Biochemist: The target is a phage head-tail adapter protein from Bacillales.

Target sequence: MPWTPTAEEVEQFKTLNQDKSANEDYYKVMLPILLETVNDEYNQCFEPSNLPGAVKLFLAKATQFYSMNSGLKSRSMGSVSYDFDFANLPSSITSLLTRYRKVKVHVL

Starting binder: SSLEDLIRRAEEAIKRVEDAIKRGESEEIIEIYAARLYAIAKKLEAALREVGLPRGKIEYGLYYKYDSPENVINNTKTYLEVLKELLSQ

A model of the two together, with the target as the first chain:
């Protein structure tokens, strides 16, 4: 079932980031996309109602990083900055998911 | 199968971008959804190369560098058409 973050959930993530900006709609959109990506890339089935602390912190930090480094604002100068295989995220953020190790899977 | 799951995820991601455009969502939101679709399209491309039938549009390879939400939609639909045809054989 697709996750539609509540206002309380968004505020929880913004609090983790100490983010006082008026950007609730960004979090509401980005959090589900990032969780979907985490599940895909790490072959996991994390649910919004039962996120491990490391995953919750990852979602917060990645959301903040992307909001500050959006390629959409500088698109005329380059390619898409939202690399949802996480290759462009700082290691300080991706290290939160190290315990879940990405699994290389042969398709077909 | 994981390939069938990838196809389903691609179709859902396409619809998400299309619906966002129809709703008149901001450019930023549409681009977030399109960027997710692009990541899935790269996985579809990898799956097609694994099957070993990289003819036609796939041999041109880099249609799928990100250009616009509309291009990502159209290119992903092309990948899906080819992949579904191969699976039906």

All structures and binding outcomes here come from computation, and none is a measurement.

The first candidate swaps binder tyrosine 33 to lysine. What happens without the ring that rests on target Val29 and Ile33?

Structural biologist: Predicted affinity falls sharply. Lysine reaches Val29 but loses Ile33, probably leaving this hydrophobic patch poorly covered. The starting design remains the reference.

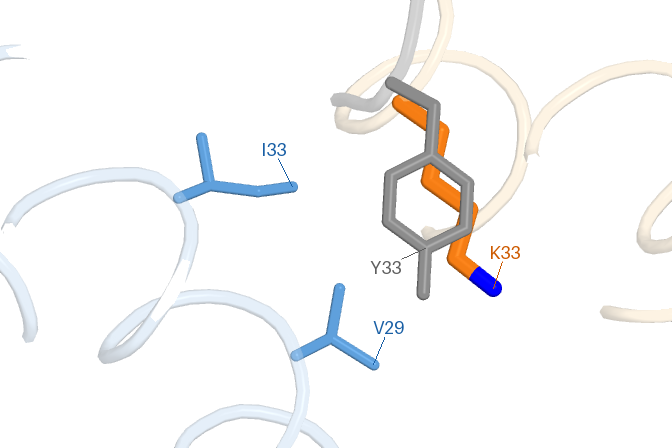
Tyrosine 33 to lysine near target Val29 and Ile33, with the old side chain gray, the new one orange and target residues blue. These views use one predicted model apiece and draw its polar contacts as dashes; a bond that most other predictions lack is treated as absent in the text.

Biochemist: What about glutamate 28 to valine with alanine 39 to tyrosine, both in the binder's second helix? Glu28 lies against target Tyr26, while Ala39 grazes target Phe84.

Structural biologist: The pair outperforms in silico and becomes the reference. Val28 only brushes Tyr26, but Tyr39 spreads over target Thr37, Asp40, Glu41, Phe84 and Asp85 and hydrogen-bonds to Glu41. That added surface may explain the gain, though neither swap is tested alone.

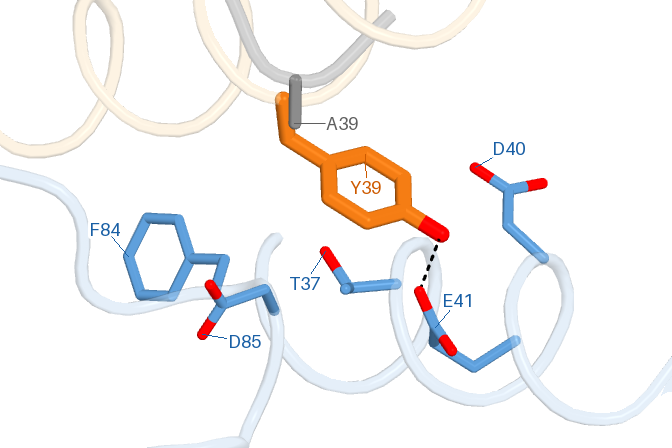
Alanine 39 to tyrosine, with target Thr37, Asp40, Glu41, Phe84 and Asp85.

Biochemist: In the same helix, Ala35 sits against target Phe84. How does alanine 35 to lysine fare?

Structural biologist: Predicted affinity is about level, so alanine stays. Lysine contacts target Tyr82 and Phe84 and hydrogen-bonds to the Tyr82 backbone, perhaps just repaying the cost of confining a flexible, charged chain.

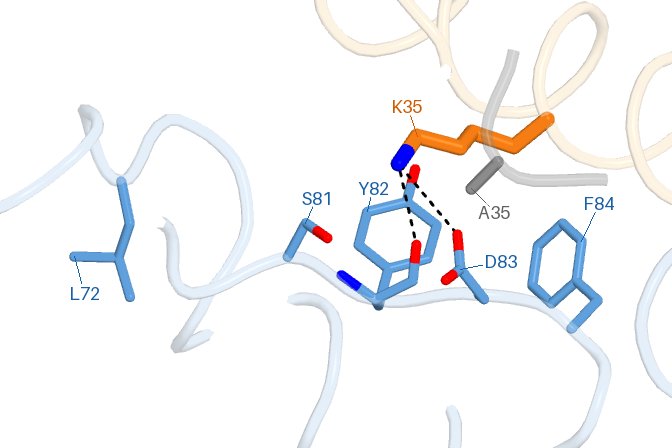
Alanine 35 to lysine, with target Tyr82, Asp83 and Phe84.

Biochemist: Nearby, binder Arg36 forms salt bridges with target Glu36 and Asp40, hydrogen-bonds to Thr37, and touches Ile33 and Phe84. What does arginine 36 to valine do?

Structural biologist: The predicted effect is strongly negative, and the binder cannot be placed reliably. Short, nonpolar valine presumably cannot replace that polar network.

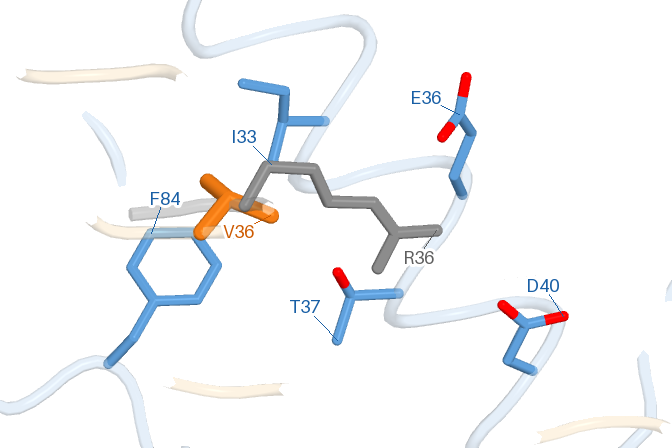
Arginine 36 to valine, with target Ile33, Glu36, Thr37 and Asp40.

Biochemist: On the binder's first helix, Arg9 pairs with target Asp40. And arginine 9 to lysine?

Structural biologist: Predicted affinity rises, making this the reference. Lysine keeps the salt bridge, binder Lys42 gains one with target Asp83, and binder Arg16 leaves target Ile33. The benefit may be indirect, since the local pairing is unchanged.

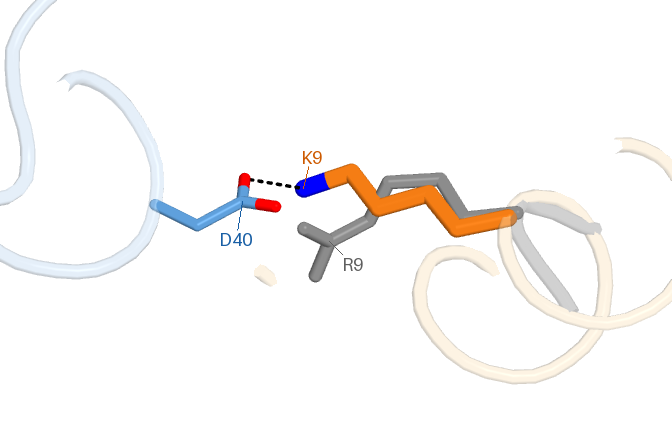
Arginine 9 to lysine, with target Asp40.

Biochemist: What about arginine 36 to glutamate? The arginine still engages target Ile33, Glu36, Thr37 and Asp40.

Structural biologist: The modelled interaction gets much weaker. Glutamate touches target Ile33 and Phe84 but sits near target Glu36, which likely repels it. The binder shifts, and its Arg16 loses a salt bridge to that residue, although its Lys43 gains one with target Asp40.

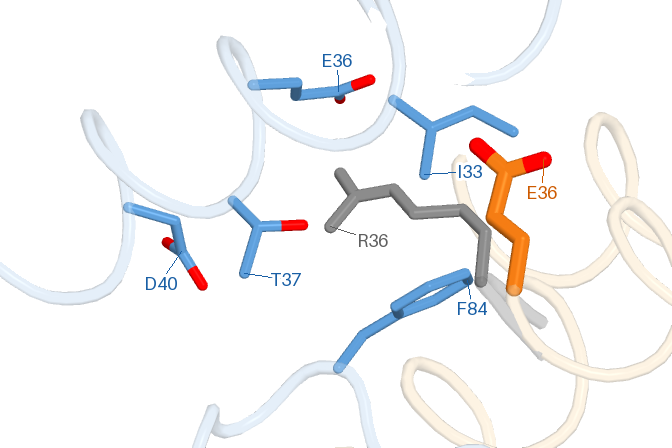
Arginine 36 to glutamate, with target Ile33, Glu36, Asp40 and Phe84.

Biochemist: And arginine 36 to tyrosine, amid those same partners?

Structural biologist: It underperforms badly in silico. Tyrosine meets target Ile33 and Phe84 and hydrogen-bonds to target Glu36, but the salt bridges vanish and the binder moves. A neutral hydrogen bond seems a poor substitute for positive charge.

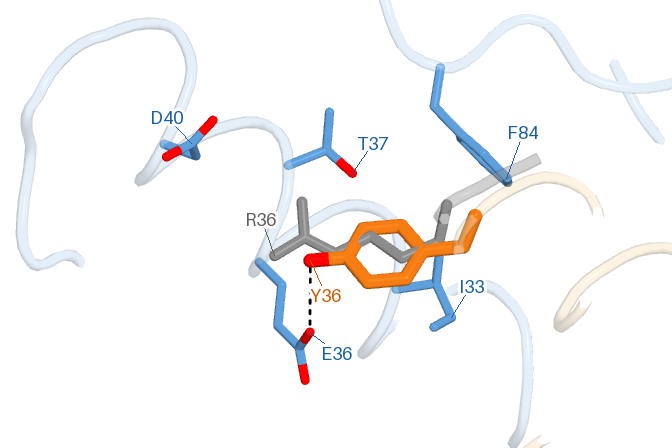
Arginine 36 to tyrosine, with target Ile33, Glu36, Asp40 and Phe84.

Biochemist: Arg16, in the binder's first helix, also bridges to target Glu36. What follows from arginine 16 to lysine?

Structural biologist: A large decrease in predicted affinity. The salt bridge survives, so the contacts don't explain the loss.

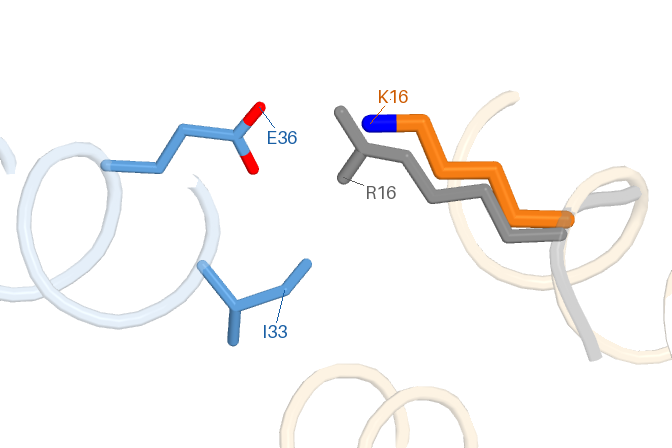
Arginine 16 to lysine, with target Ile33 and Glu36.

Biochemist: Suppose that same bridging residue goes from arginine 16 to asparagine?

Structural biologist: Predicted affinity falls. Asparagine, short and neutral, makes no lasting target contact. Yet it costs less than lysine, so the salt bridge alone cannot account for the preference for arginine.

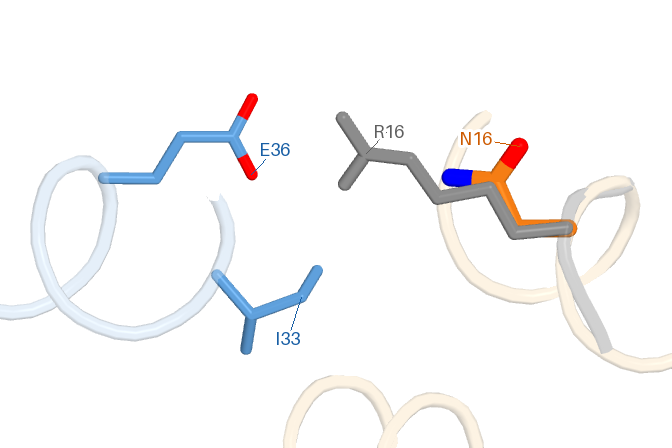
Arginine 16 to asparagine, with target Ile33 and Glu36.

Biochemist: Second-helix Ile32 nestles among target Tyr26, Val29, Met30, Ile33 and Tyr82. What if isoleucine 32 to tryptophan accompanies arginine 36 to aspartate, at the position bridging target Glu36 and Asp40?

Structural biologist: The modelled interaction weakens greatly, with no dependable binding arrangement. Tryptophan may crowd its site and aspartate may repel the target's acids, but their effects cannot be separated.

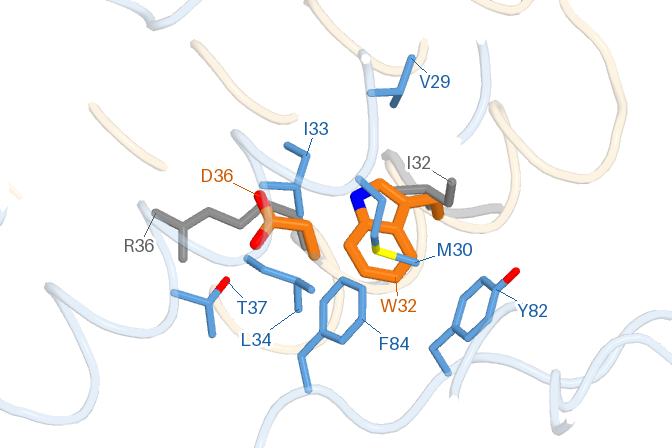
Isoleucine 32 to tryptophan and arginine 36 to aspartate, overlaid on the reference pose, with target Val29, Met30, Ile33 and Tyr82.

Biochemist: Binder Tyr39 now touches target Thr37, Asp40 and Phe84, and hydrogen-bonds to the side chain and backbone of Glu41. How about tyrosine 39 to aspartate?

Structural biologist: The predicted effect is negative. Aspartate puts like charge beside Glu41, the binder shifts, and its Arg36 loses the bond to Thr37. Repulsion and the missing ring probably both contribute.

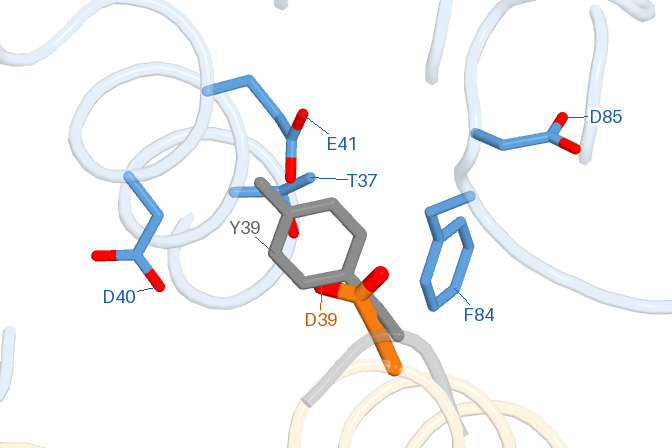
Tyrosine 39 to aspartate, with target Thr37, Asp40, Glu41 and Phe84.

Biochemist: Next come glutamate 27 to leucine and tyrosine 66 to isoleucine together. Second-helix Glu27 has no consistent target partner, and third-helix Tyr66 leans on target Val80.

Structural biologist: Predicted affinity hardly moves, and neither swap is kept. Leu27 skims target Arg75 and Ile66 skims Val80. Binder Arg16 regains target Ile33, while binder Ile32 loses target Tyr82. Both swapped positions appear tolerant.

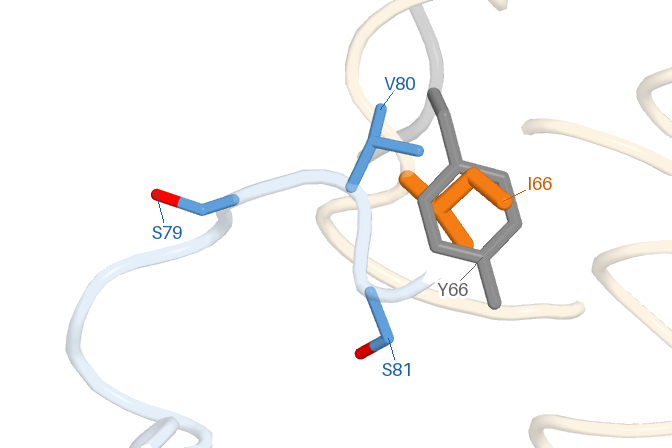
Tyrosine 66 to isoleucine, with target Ser79, Val80 and Ser81.

Biochemist: What of arginine 36 to isoleucine plus tyrosine 39 to glutamate? Between them, the old residues bond to target Glu36, Thr37, Asp40 and Glu41.

Structural biologist: This candidate underperforms heavily in silico, and its placement is uncertain. Removing a positive charge while adding a negative one likely suits this acidic surface poorly.

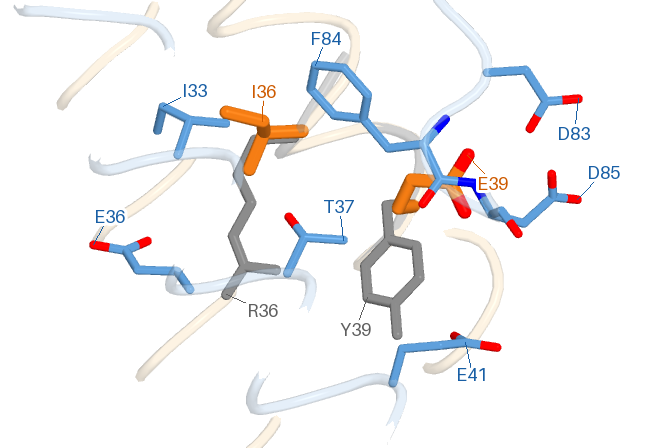
Arginine 36 to isoleucine and tyrosine 39 to glutamate, overlaid on the reference pose, with target Glu36, Thr37, Glu41 and Phe84.

Biochemist: Second-helix Glu31 lightly contacts target Leu72 and the loop from Ser79 to Tyr82. What does glutamate 31 to glycine bring?

Structural biologist: The modelled interaction gets stronger, and this becomes the reference. Glycine only grazes target Val80 and Tyr82, but binder Tyr66 moves from Val80 onto Tyr82 and hydrogen-bonds to its backbone. Binder Arg16 also picks up target Ile33. Removing the side chain may let the loop settle closer.

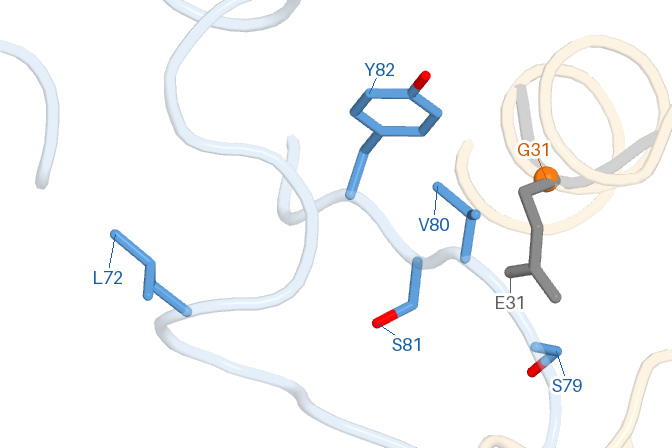
Glutamate 31 to glycine, with target Leu72, Ser79, Val80, Ser81 and Tyr82.

Biochemist: And tyrosine 39 to phenylalanine? Here the tyrosine rests on target Thr37 and Asp40 and hydrogen-bonds to Glu41.

Structural biologist: Predicted affinity decreases. Phenylalanine contacts target Glu41, Phe84 and Asp85 without that bond, suggesting the hydroxyl helps position the ring. Binder Lys42 also loses its salt bridge, and binder Tyr66 its backbone bond.

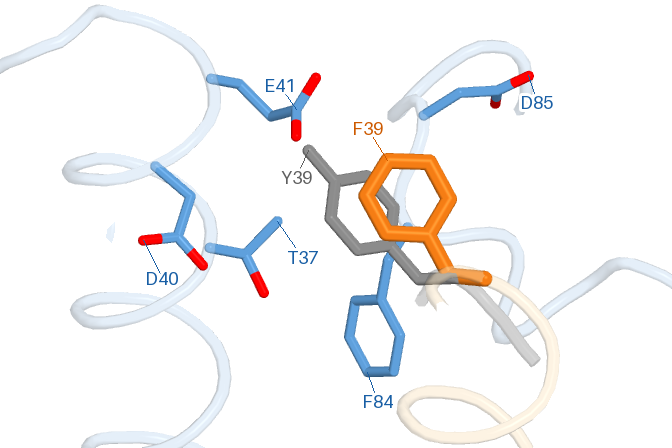
Tyrosine 39 to phenylalanine, with target Thr37, Asp40, Glu41, Phe84 and Asp85.

Biochemist: Binder Lys9 pairs with target Asp40, and binder Val28 now lies on target Tyr26. How do lysine 9 to phenylalanine and valine 28 to methionine fare together?

Structural biologist: They underperform in silico. Methionine keeps the Tyr26 contact, phenylalanine scarcely reaches Asp40, and binder Tyr66 lets go of target Ser81 and Tyr82. The lost salt bridge is a plausible cause, though it isn't isolated.

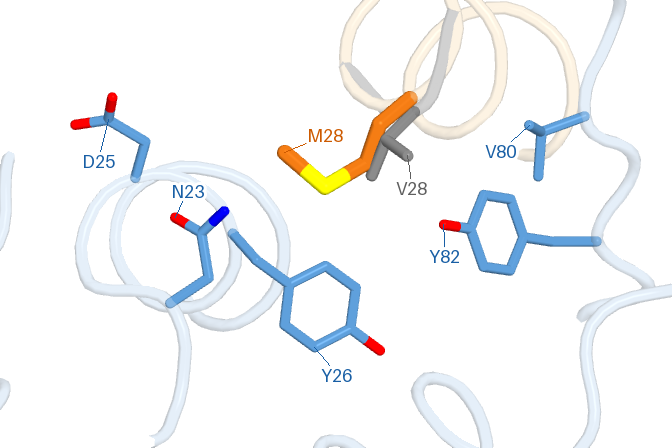
Valine 28 to methionine, with target Asp25, Tyr26, Val80 and Tyr82.

Biochemist: What about arginine 36 to alanine, at the position contacting target Ile33, Glu36, Thr37 and Asp40?

Structural biologist: Predicted affinity drops steeply. Alanine touches target Ile33 and Phe84 in a shifted complex. Binder Tyr39 and Lys43 form new bonds to Asp40, apparently too little to replace arginine's network.

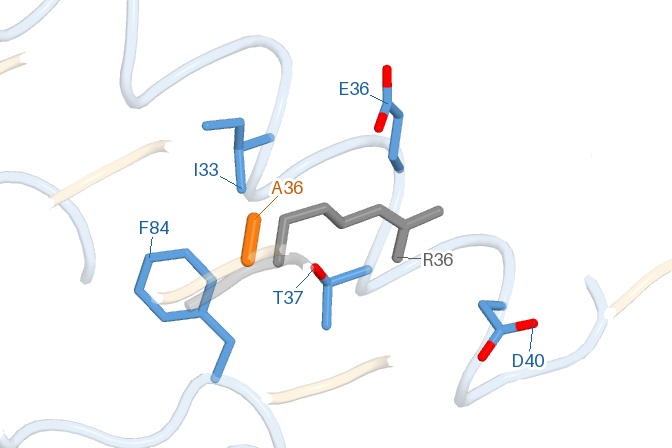
Arginine 36 to alanine, with target Ile33, Glu36, Thr37 and Asp40.

Biochemist: Binder Tyr66 lies against target Ser81 and Tyr82, bonding to the latter's backbone. What happens with tyrosine 66 to proline?

Structural biologist: The predicted effect is roughly neutral, so tyrosine stays. Proline contacts target Val80 instead, and binder Arg16 slips off target Ile33. The backbone bond looks dispensable, so it probably doesn't explain the gain from Gly31 on its own.

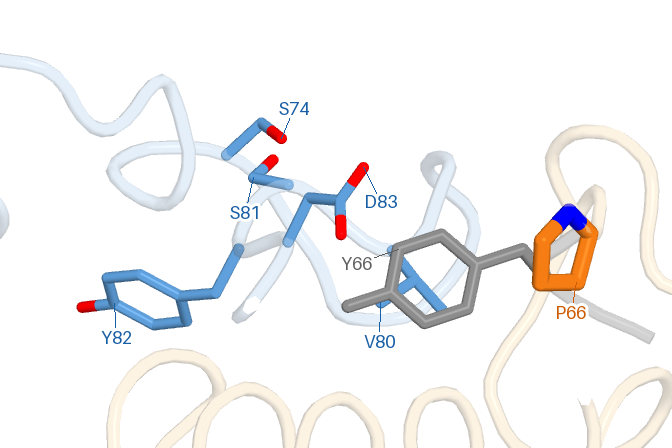
Tyrosine 66 to proline, with target Val80, Ser81 and Tyr82.

Biochemist: Which design comes out best overall?

Structural biologist: The one carrying arginine 9 to lysine, glutamate 28 to valine, glutamate 31 to glycine and alanine 39 to tyrosine. It far outperforms the start in silico, with a confidently predicted interface.

Final binder: SSLEDLIRKAEEAIKRVEDAIKRGESEVIIGIYAARLYYIAKKLEAALREVGLPRGKIEYGLYYKYDSPENVINNTKTYLEVLKELLSQ

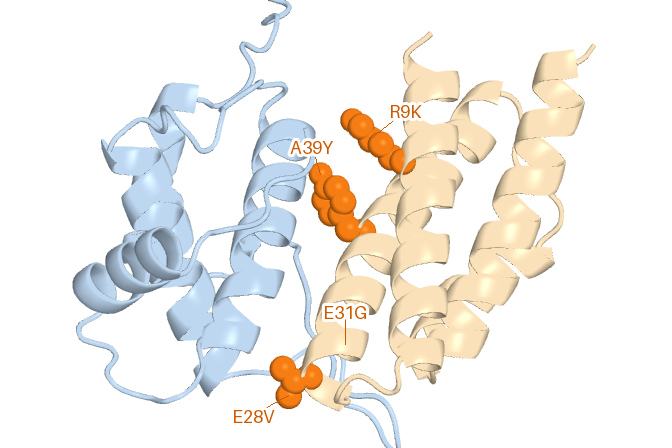
The final complex, with the target pale blue, the binder pale orange and side chains that differ from the start as orange spheres.

Biochemist: So what does this target want from a binder?

Structural biologist: The predictions favor positive charges and hydrogen-bond donors facing target Glu36, Asp40 and Glu41. On the binder, that means arginine at 36 and 16, lysine at 9 and tyrosine at 39, with Lys42 and Lys43 adding salt bridges. Arginine and lysine are not interchangeable, and the preference depends on position.

They also favor hydrophobic cover for target Tyr26, Val29, Met30 and Ile33, supplied by binder Val28, Ile29, Ile32 and Tyr33, of which only Tyr33 is tested alone. Beside the target's loop, glycine is preferred to glutamate at binder position 31, while 35 and 66 tolerate the swaps tried. The changes to avoid are replacing Arg36 or Arg16, putting acids at 36 or 39, removing Tyr39's hydroxyl, and trading Tyr33 for lysine.